# Side-chain swaps in a minibinder against a Chromatiales phage-related protein

The target is a phage-related protein from Chromatiales.

Target sequence: MLEYQGIRLTIRYCEQPPQGVDPSAWSPPSWDQALAHIPAKKHGSIFAKMLARQTILADKAQLRSPDHWNTEGETPDGKRFYAIKVDKIRAYGWFSIRHKGVFFISHFAFKKGQKLASSDANRVIANWRKFEEQQP

Starting binder sequence: MSFLRLFAEQLLKFLDRFIKENGDNPDFEELLKDFFEDVIKTFVEEVPDDEQKEEFVRAAEEAYEEFYEKYKELQ

A model of the two together, with the target as the first chain:
Amino acid sequence: MLEYQGIRLTIRYCEQPPQGVDPSAWSPPSWDQALAHIPAKKHGSIFAKMLARQTILADKAQLRSPDHWNTEGETPDGKRFYAIKVDKIRAYGWFSIRHKGVFFISHFAFKKGQKLASSDANRVIANWRKFEEQQP
Amino acid sequence: MSFLRLFAEQLLKFLDRFIKENGDNPDFEELLKDFFEDVIKTFVEEVPDDEQKEEFVRAAEEAYEEFYEKYKELQ
Repeated sequence: MLEYQGIRLTIRYCEQPPQGVDPSAWSPPSWDQALAHIPAKKHGSIFAKMLARQTILADKAQLRSPDHWNTEGETPDGKRFYAIKVDKIRAYGWFSIRHKGVFFISHFAFKKGQKLASSDANRVIANWRKFEEQQP
Repeated sequence: MSFLRLFAEQLLKFLDRFIKENGDNPDFEELLKDFFEDVIKTFVEEVPDDEQKEEFVRAAEEAYEEFYEKYKELQ
């Protein structure tokens, strides 16, 4: 399972390598898709910032709001989900109810407009149902 | 540990694309070094904890050395 255990939280990705694929040779498809919208010269700094912010979140259970993250919408249980922000890239995620101390990263997205895209909200909700309501 | 592995693999993917776009540039090795230095500088500026800074710098330098050896083999 692709995940990172920090001091306060485990960051866990909803996107996982298929069976038989070496995890070290695989990255979340949503990350690659989001970065395709960004000039290659920026990819390094965006990656470094996203990694740093996930590291800080795992260790502190919070980020600086609104610059580094903010709430974006609701999960079906009435709680909020968040976007970790780097440039126009968003990592959408939520604090797990079922898995104590886990923050799930649903997916990465390129933010084309100011409003949360309905496809991104729907994807968060679908992943939330999969990992919070349904058994693996 | 999985972030360091994810970092190394993502960085190698970026650099593979970067080589395809810039590999004919006579200054490619300088561009590669500048890229790694910018990544290190960016992370160090974002993270407040000195121990995490040192771990990241070490991991990034190891990734640079591994990538550079792979690049030389492809030449």

All structures and outcomes here are computed predictions, and none has been tested experimentally.

## Step 1: Ser2Tyr and Thr42Tyr

The binder's Ser2, in the opening loop, grazes the target's Tyr4, while its Thr42, on helix 2, rests against the target's Ser45, Ala48 and Lys49. With both swapped for tyrosine, binding probably deteriorates.

The variant has no reliable placement on the target. A large ring may not fit where threonine sat, but the two swaps cannot be judged separately. The starting design stays.

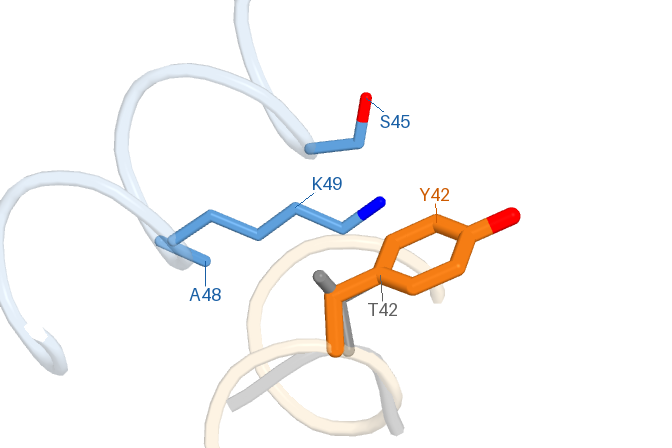
Thr42Tyr beside Ser45, Ala48 and Lys49, with the old side chain in gray, the new one in orange and target residues in blue. The close-ups each come from a single predicted structure, whose polar contacts are dashed; the text follows the consensus of the predictions, so the two can differ.

## Step 2: Gln52Pro

On binder helix 3, Gln52 hydrogen-bonds to the target's Asp59. The predicted effect of proline here is about nil.

Proline makes no lasting contact, but the binder's Asp50 gains a salt bridge to the target's Lys60, and its Glu51 comes up against the like-charged Asp59. Gains and losses may cancel. The swap is not kept.

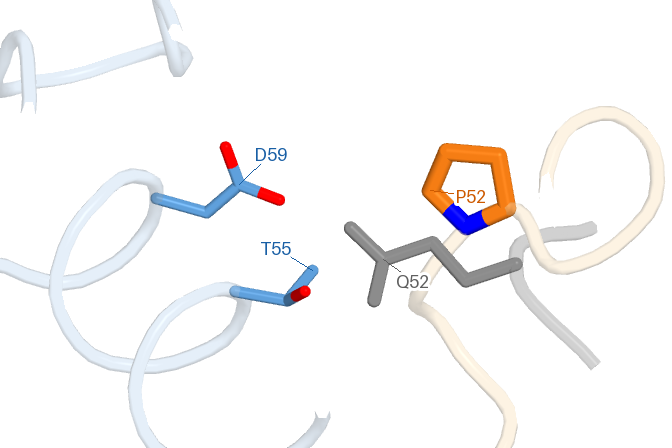
Gln52Pro with the target's Thr55 and Asp59.

## Step 3: Glu46Trp

Glu46, on binder helix 2, lies against the target's Lys49 and Ala52 and forms a salt bridge with Arg53. After Glu46Trp, the binder is expected to lose affinity relative to the starting design.

Its position becomes uncertain. Tryptophan adds bulk and removes a negative charge from a basic patch, and either could matter. Glutamate stays.

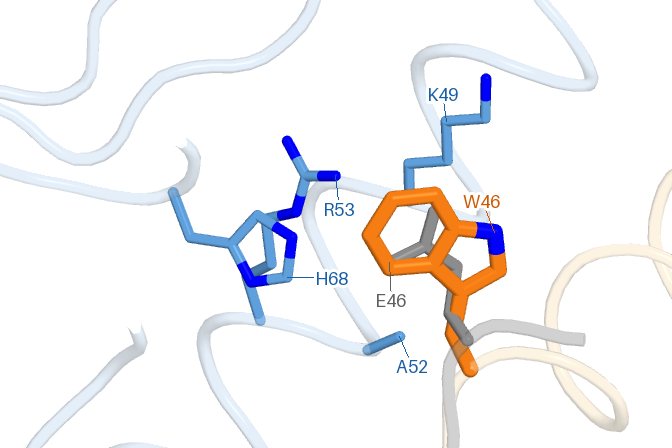
Glu46Trp with the target's Lys49, Ala52, Arg53 and His68.

## Step 4: Ser2Asp

This swap puts an acid in place of the binder's Ser2, which only brushes the target's Tyr4. The modelled interaction is essentially unaffected.

Asp2 finds no consistent partner, suggesting that serine's light touch contributes little. The starting design remains the best so far.

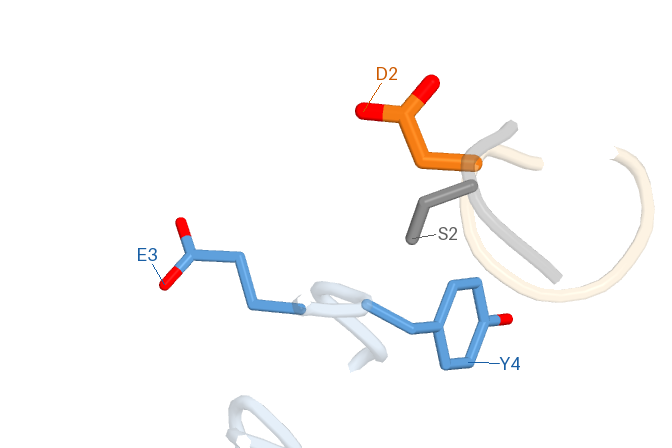
Ser2Asp near the target's Glu3 and Tyr4.

## Step 5: Phe3Asn and Arg17Lys

The binder's Phe3, in the opening loop, nestles among the target's Tyr4, Ile11, Tyr13, Leu51 and Gln54. Its Arg17, on helix 1, pairs with the target's Asp32. With both swaps, binding probably persists about unchanged.

Asn3 touches only Tyr4, and Lys17 has no regular partner. The binder's Leu4 and Phe7 now reach Tyr4, though Phe7 leaves the target's Phe47. The loop may compensate by rearranging. Neither swap is carried forward.

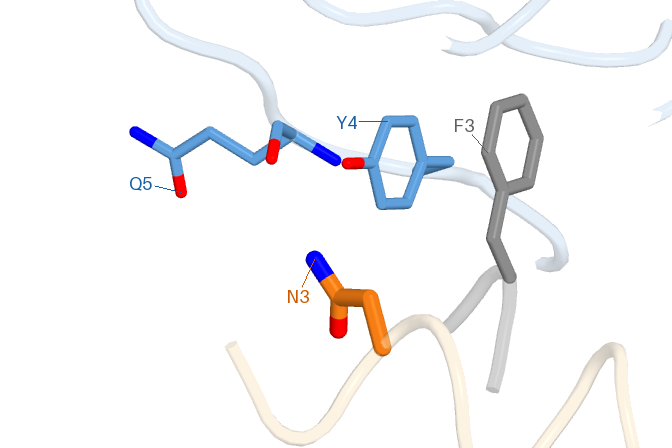
Phe3Asn near the target's Tyr4 and Gln5, with the old binder overlaid on the new pose.

## Step 6: Glu9Asn

Glu9, on binder helix 1, leans on Ser24 in a target loop. With asparagine here, predicted binding moves upward.

Asn9 keeps that contact and hydrogen-bonds to the backbone of the target's Pro23 and Ser24. Elsewhere, the binder's Met1 picks up the target's Leu2, and its Phe3 lets go of Gln54. A short, neutral amide is well suited to exposed backbone, which likely explains the gain. This becomes the best design so far.

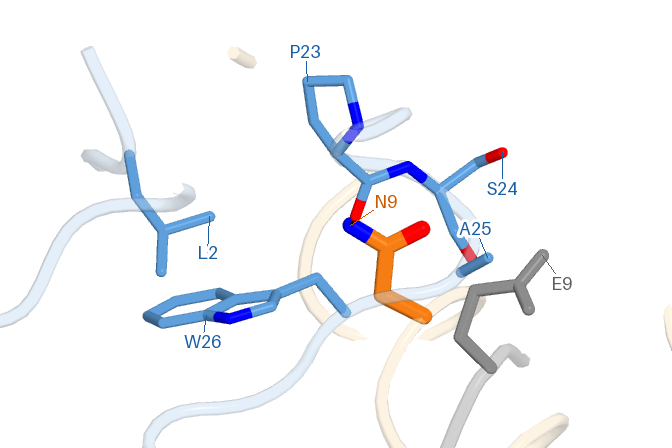
Glu9Asn beside the target's Leu2 and its loop from Pro23 to Trp26.

## Step 7: Gln10Leu

Gln10, on binder helix 1, now lies against the target's Phe47. After Gln10Leu, the model predicts a large loss of affinity relative to the best design so far.

No dependable bound arrangement emerges. Leucine might seem a natural partner for phenylalanine, but glutamine hydrogen-bonded to the target's Ser27 and Trp31 in the starting design, so this spot may need a polar tip. Glutamine stays.

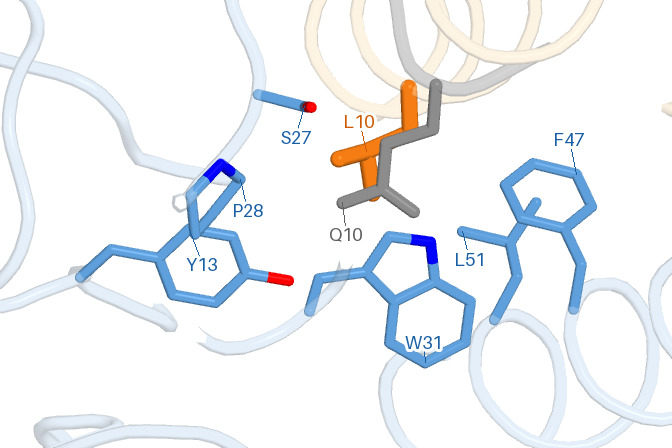
Gln10Leu among the target's Tyr13, Ser27, Pro28, Trp31, Phe47 and Leu51.

## Step 8: Val47Leu

The binder's Val47, in the loop after helix 2, touches the target's Ala52. With leucine, the interaction is predicted to be disfavoured.

Leu47 fails to hold any target residue, although the binder's Phe43 gains a contact with Ala48. Valine's compact shape probably fits this edge better, and it is retained.

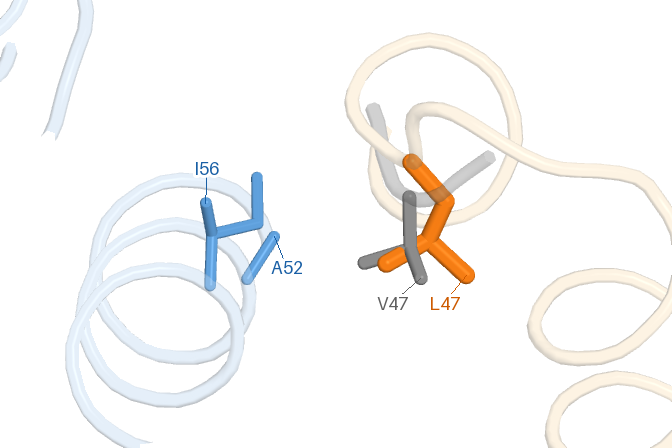
Val47Leu with the target's Ala52 and Ile56.

## Step 9: Asn9Ile

The binder's Asn9 hydrogen-bonds to the target backbone at Pro23 and Ser24. For the isoleucine variant, binding probably weakens.

Ile9 spreads along the target's Ser24, Ala25, Trp26 and Ser27, but its side chain cannot hydrogen-bond. The binder's Gln10 gains the target's Trp31, while its Phe14 loses Trp31 and Phe47. Broader contact with the loop apparently does not make up for these losses, so asparagine stays.

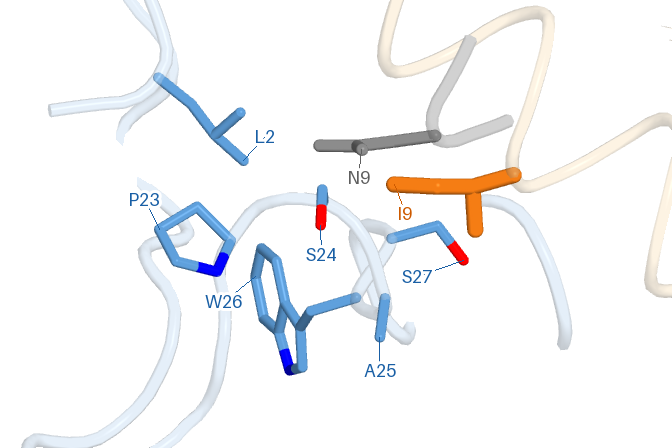
Asn9Ile beside the target's Leu2 and its loop from Pro23 to Ser27.

## Step 10: Phe35Ile

Phe35, on binder helix 2, covers the target's Gly44. With isoleucine, predicted binding heads sharply downward.

The model cannot settle on how the proteins meet. Glycine leaves an open patch on the target helix that a flat ring can cover and isoleucine may not reach. The ring could also support the binder's own fold. The swap is dropped.

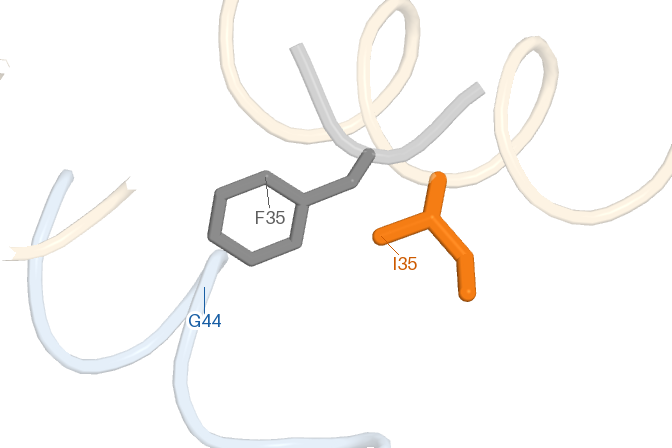
Phe35Ile opposite the target's Gly44.

## Step 11: Glu46Asp

The binder's Glu46 touches the target's Ala52 and pairs with Arg53. After Glu46Asp, expected affinity falls far below that of the best design so far.

The variant has no well-defined pose. Aspartate keeps the charge but is one carbon shorter and less comfortable in a helix. Taken with the tryptophan result, this suggests the site needs both charge and reach. Glutamate stays.

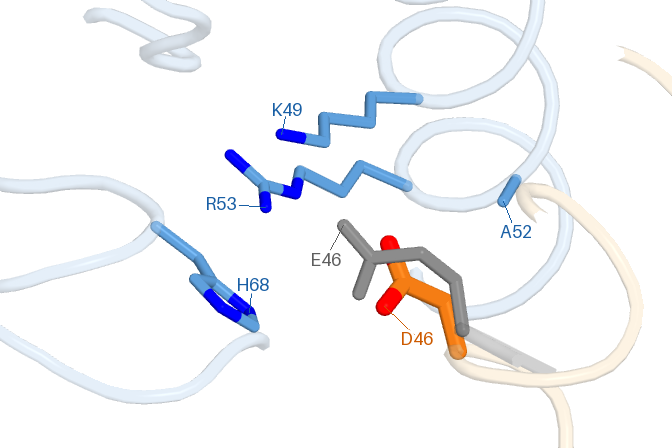
Glu46Asp with the target's Lys49, Ala52, Arg53 and His68.

## Step 12: Phe3Ser and Glu46Asp

The binder's Phe3 now sits against the target's Tyr4, Leu51 and Thr55, and its Glu46 meets Ala52 and Arg53. Under these two swaps, the modelled interaction is strongly disfavoured.

Again the binder's placement is unresolved. Glu46Asp alone was already predicted to be very costly, so this says little about serine at position 3. Neither swap is kept.

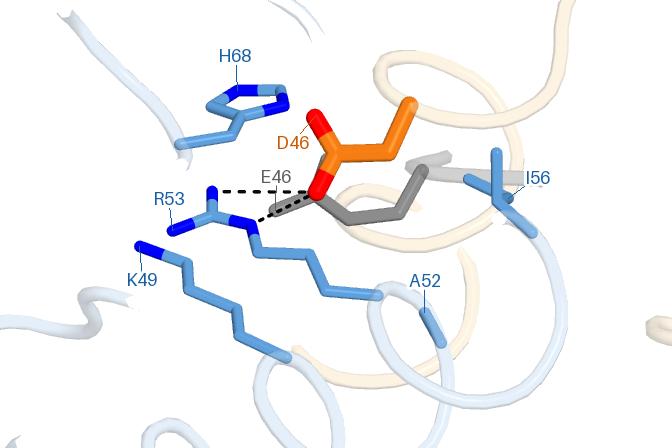
Glu46Asp with the target's Lys49, Ala52, Arg53, Ile56 and His68.

## Step 13: Met1Tyr and Asn9Met

At the binder's tip, Met1 touches the target's Leu2 and Pro23, while its Asn9 bonds to the backbone of Pro23 and Ser24. With this pair of swaps, binding probably deteriorates.

Tyr1 moves to the target's Tyr4, Met9 merely rests on Ser24, and the binder's Phe14 loses the target's Trp31. The missing hydrogen bonds echo the isoleucine variant, though Tyr1 may share the blame. Both swaps are discarded.

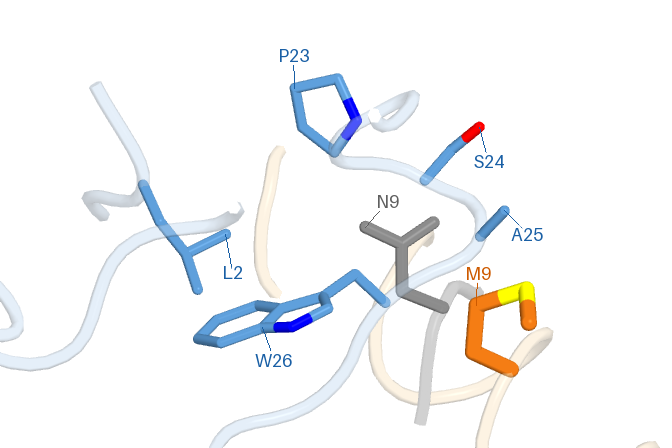
Asn9Met beside the target's Leu2 and its loop from Pro23 to Trp26.

## Step 14: Phe3Asn and Gln10Leu

The binder's Phe3 contacts the target's Tyr4, Leu51 and Thr55, and its Gln10 contacts Phe47. When both are replaced, the predicted direction for binding is downward.

The bound position is uncertain. Gln10Leu is the likelier cause, since it was costly alone and Phe3Asn was tolerated in step 5. Without a trustworthy structure, there is no telling why the drop is milder than with leucine alone. The Glu9Asn design remains the best so far.

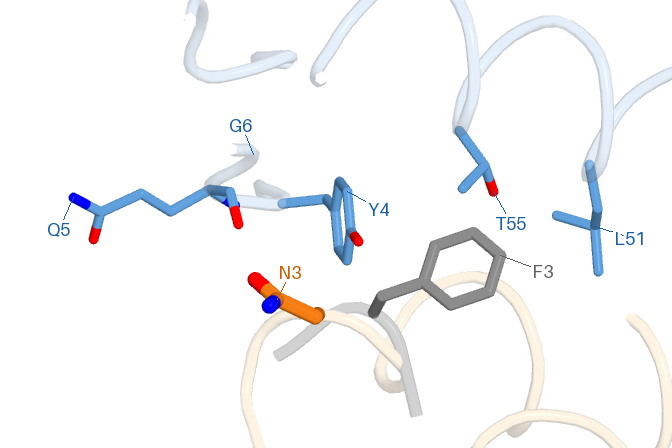
Phe3Asn near the target's Tyr4, Gln5, Gly6, Leu51 and Thr55, with the variant overlaid on the earlier design's pose.

## Step 15: Leu12Gln and Val39Ile

Leu12, on binder helix 1, skims the target's Ser24, and Val39, on helix 2, sits against the target's Gly44. After both swaps, the binder is expected to show a large gain in affinity over the best design so far.

Gln12 makes no persistent contact, and Ile39 stays on Gly44. The binder's Phe3, Leu4 and Phe7 gain the target's Gln54, Phe47 and Tyr13, respectively. Its Met1 loses Leu2, Leu6 loses Tyr13, and Asn9 no longer presses against Ser24.

Isoleucine may fill the space over glycine more fully, and glutamine may suit an exposed position, but neither swap is tested alone. Both are carried forward.

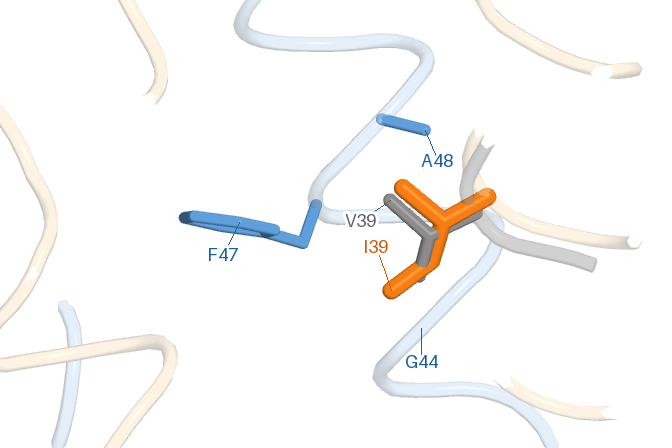
Val39Ile with the target's Gly44, Phe47 and Ala48.

## Step 16: Ser2Arg

The binder's Ser2 still makes only glancing contact with the target's Tyr4. With arginine, the interaction is predicted to be heavily disfavoured.

Arg2 just brushes the target's Tyr4 and Gln5. The binder's Leu6 replaces Phe7 against the target's Tyr13, and its Glu46 gains Lys49. Its Asn9 loses a hydrogen bond to Ser27, and its Phe43 leaves Thr55. Aspartate was tolerated here, so length or positive charge may unsettle the loop, but arginine's own contacts do not explain so large a drop. Serine stays.

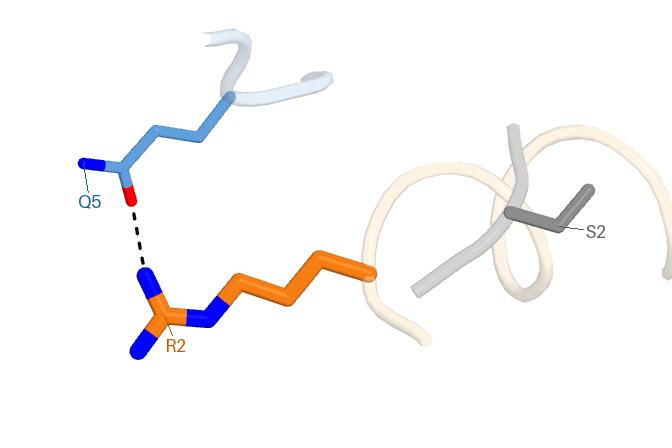
Ser2Arg near the target's Gln5, with the old binder overlaid on the new pose.

## Step 17: Phe14Leu

Phe14, on binder helix 1, lies against the target's Leu35, His43 and Phe47. For the leucine variant, binding probably improves.

Leu14 keeps His43 and Phe47 but gives up Leu35. The binder's Asn9 gains a backbone-to-backbone hydrogen bond with the target's Ser24 and a bond to the backbone of Ala25. Its Phe7 trades the target's Phe47 for Leu2, and its Arg17 loses a hydrogen bond to His43. The smaller side chain may let helix 1 settle better against the target loop. The swap is kept.

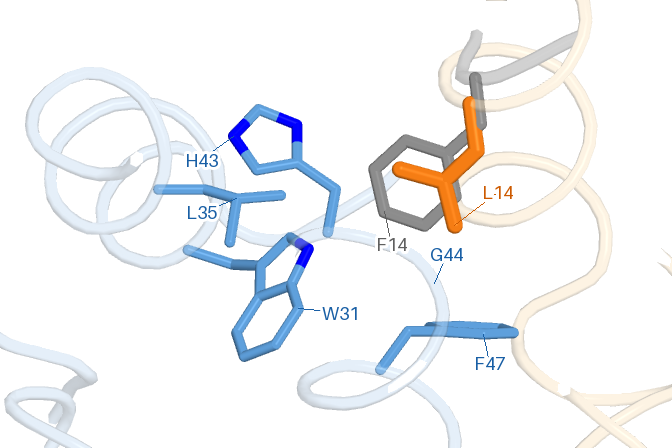
Phe14Leu among the target's Trp31, Leu35, His43, Gly44 and Phe47.

## The resulting design

The best design overall carries Glu9Asn, Leu12Gln, Phe14Leu and Val39Ile. It is predicted to bind far better than the starting design, and its interface is modelled with confidence.

Final binder sequence: MSFLRLFANQLQKLLDRFIKENGDNPDFEELLKDFFEDIIKTFVEEVPDDEQKEEFVRAAEEAYEEFYEKYKELQ

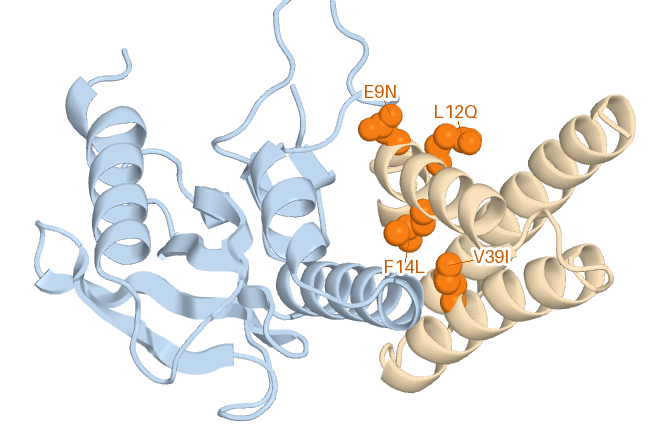
The final complex, with the target in pale blue, the binder in pale orange and the side chains that differ from the start as orange spheres.

## What this target wants from a binder

The predictions favor hydrophobic cover along the target helix from His43 to Ile56. The binder's Phe35 and Ile39 lie over Gly44, its Leu4, Leu11 and Leu14 meet Phe47, and its Phe3, Phe7 and Phe43 gather around Leu51. Shape matters: the preferences are a ring at binder position 35, leucine over phenylalanine at 14 and valine over leucine at 47. Ile39 and Gln12 are supported only as a pair, while Phe3 appears more negotiable.

Around that patch, the predictions favor particular polar residues. Binder position 9 does best with asparagine, which hydrogen-bonds to the target loop from Ser24 to Ser27. Position 10 prefers glutamine beside the target's Ser27, Trp31 and Phe47, and position 46 prefers glutamate, which reaches Arg53. The binder's Lys13 also pairs with the target's Asp32, though it was never varied.

The modelled results argue against hydrophobic replacements at binder positions 9 and 10, a shorter acid or bulky ring at 46, and arginine at 2. Tyrosines at 2 and 42 are also disfavoured, at least together.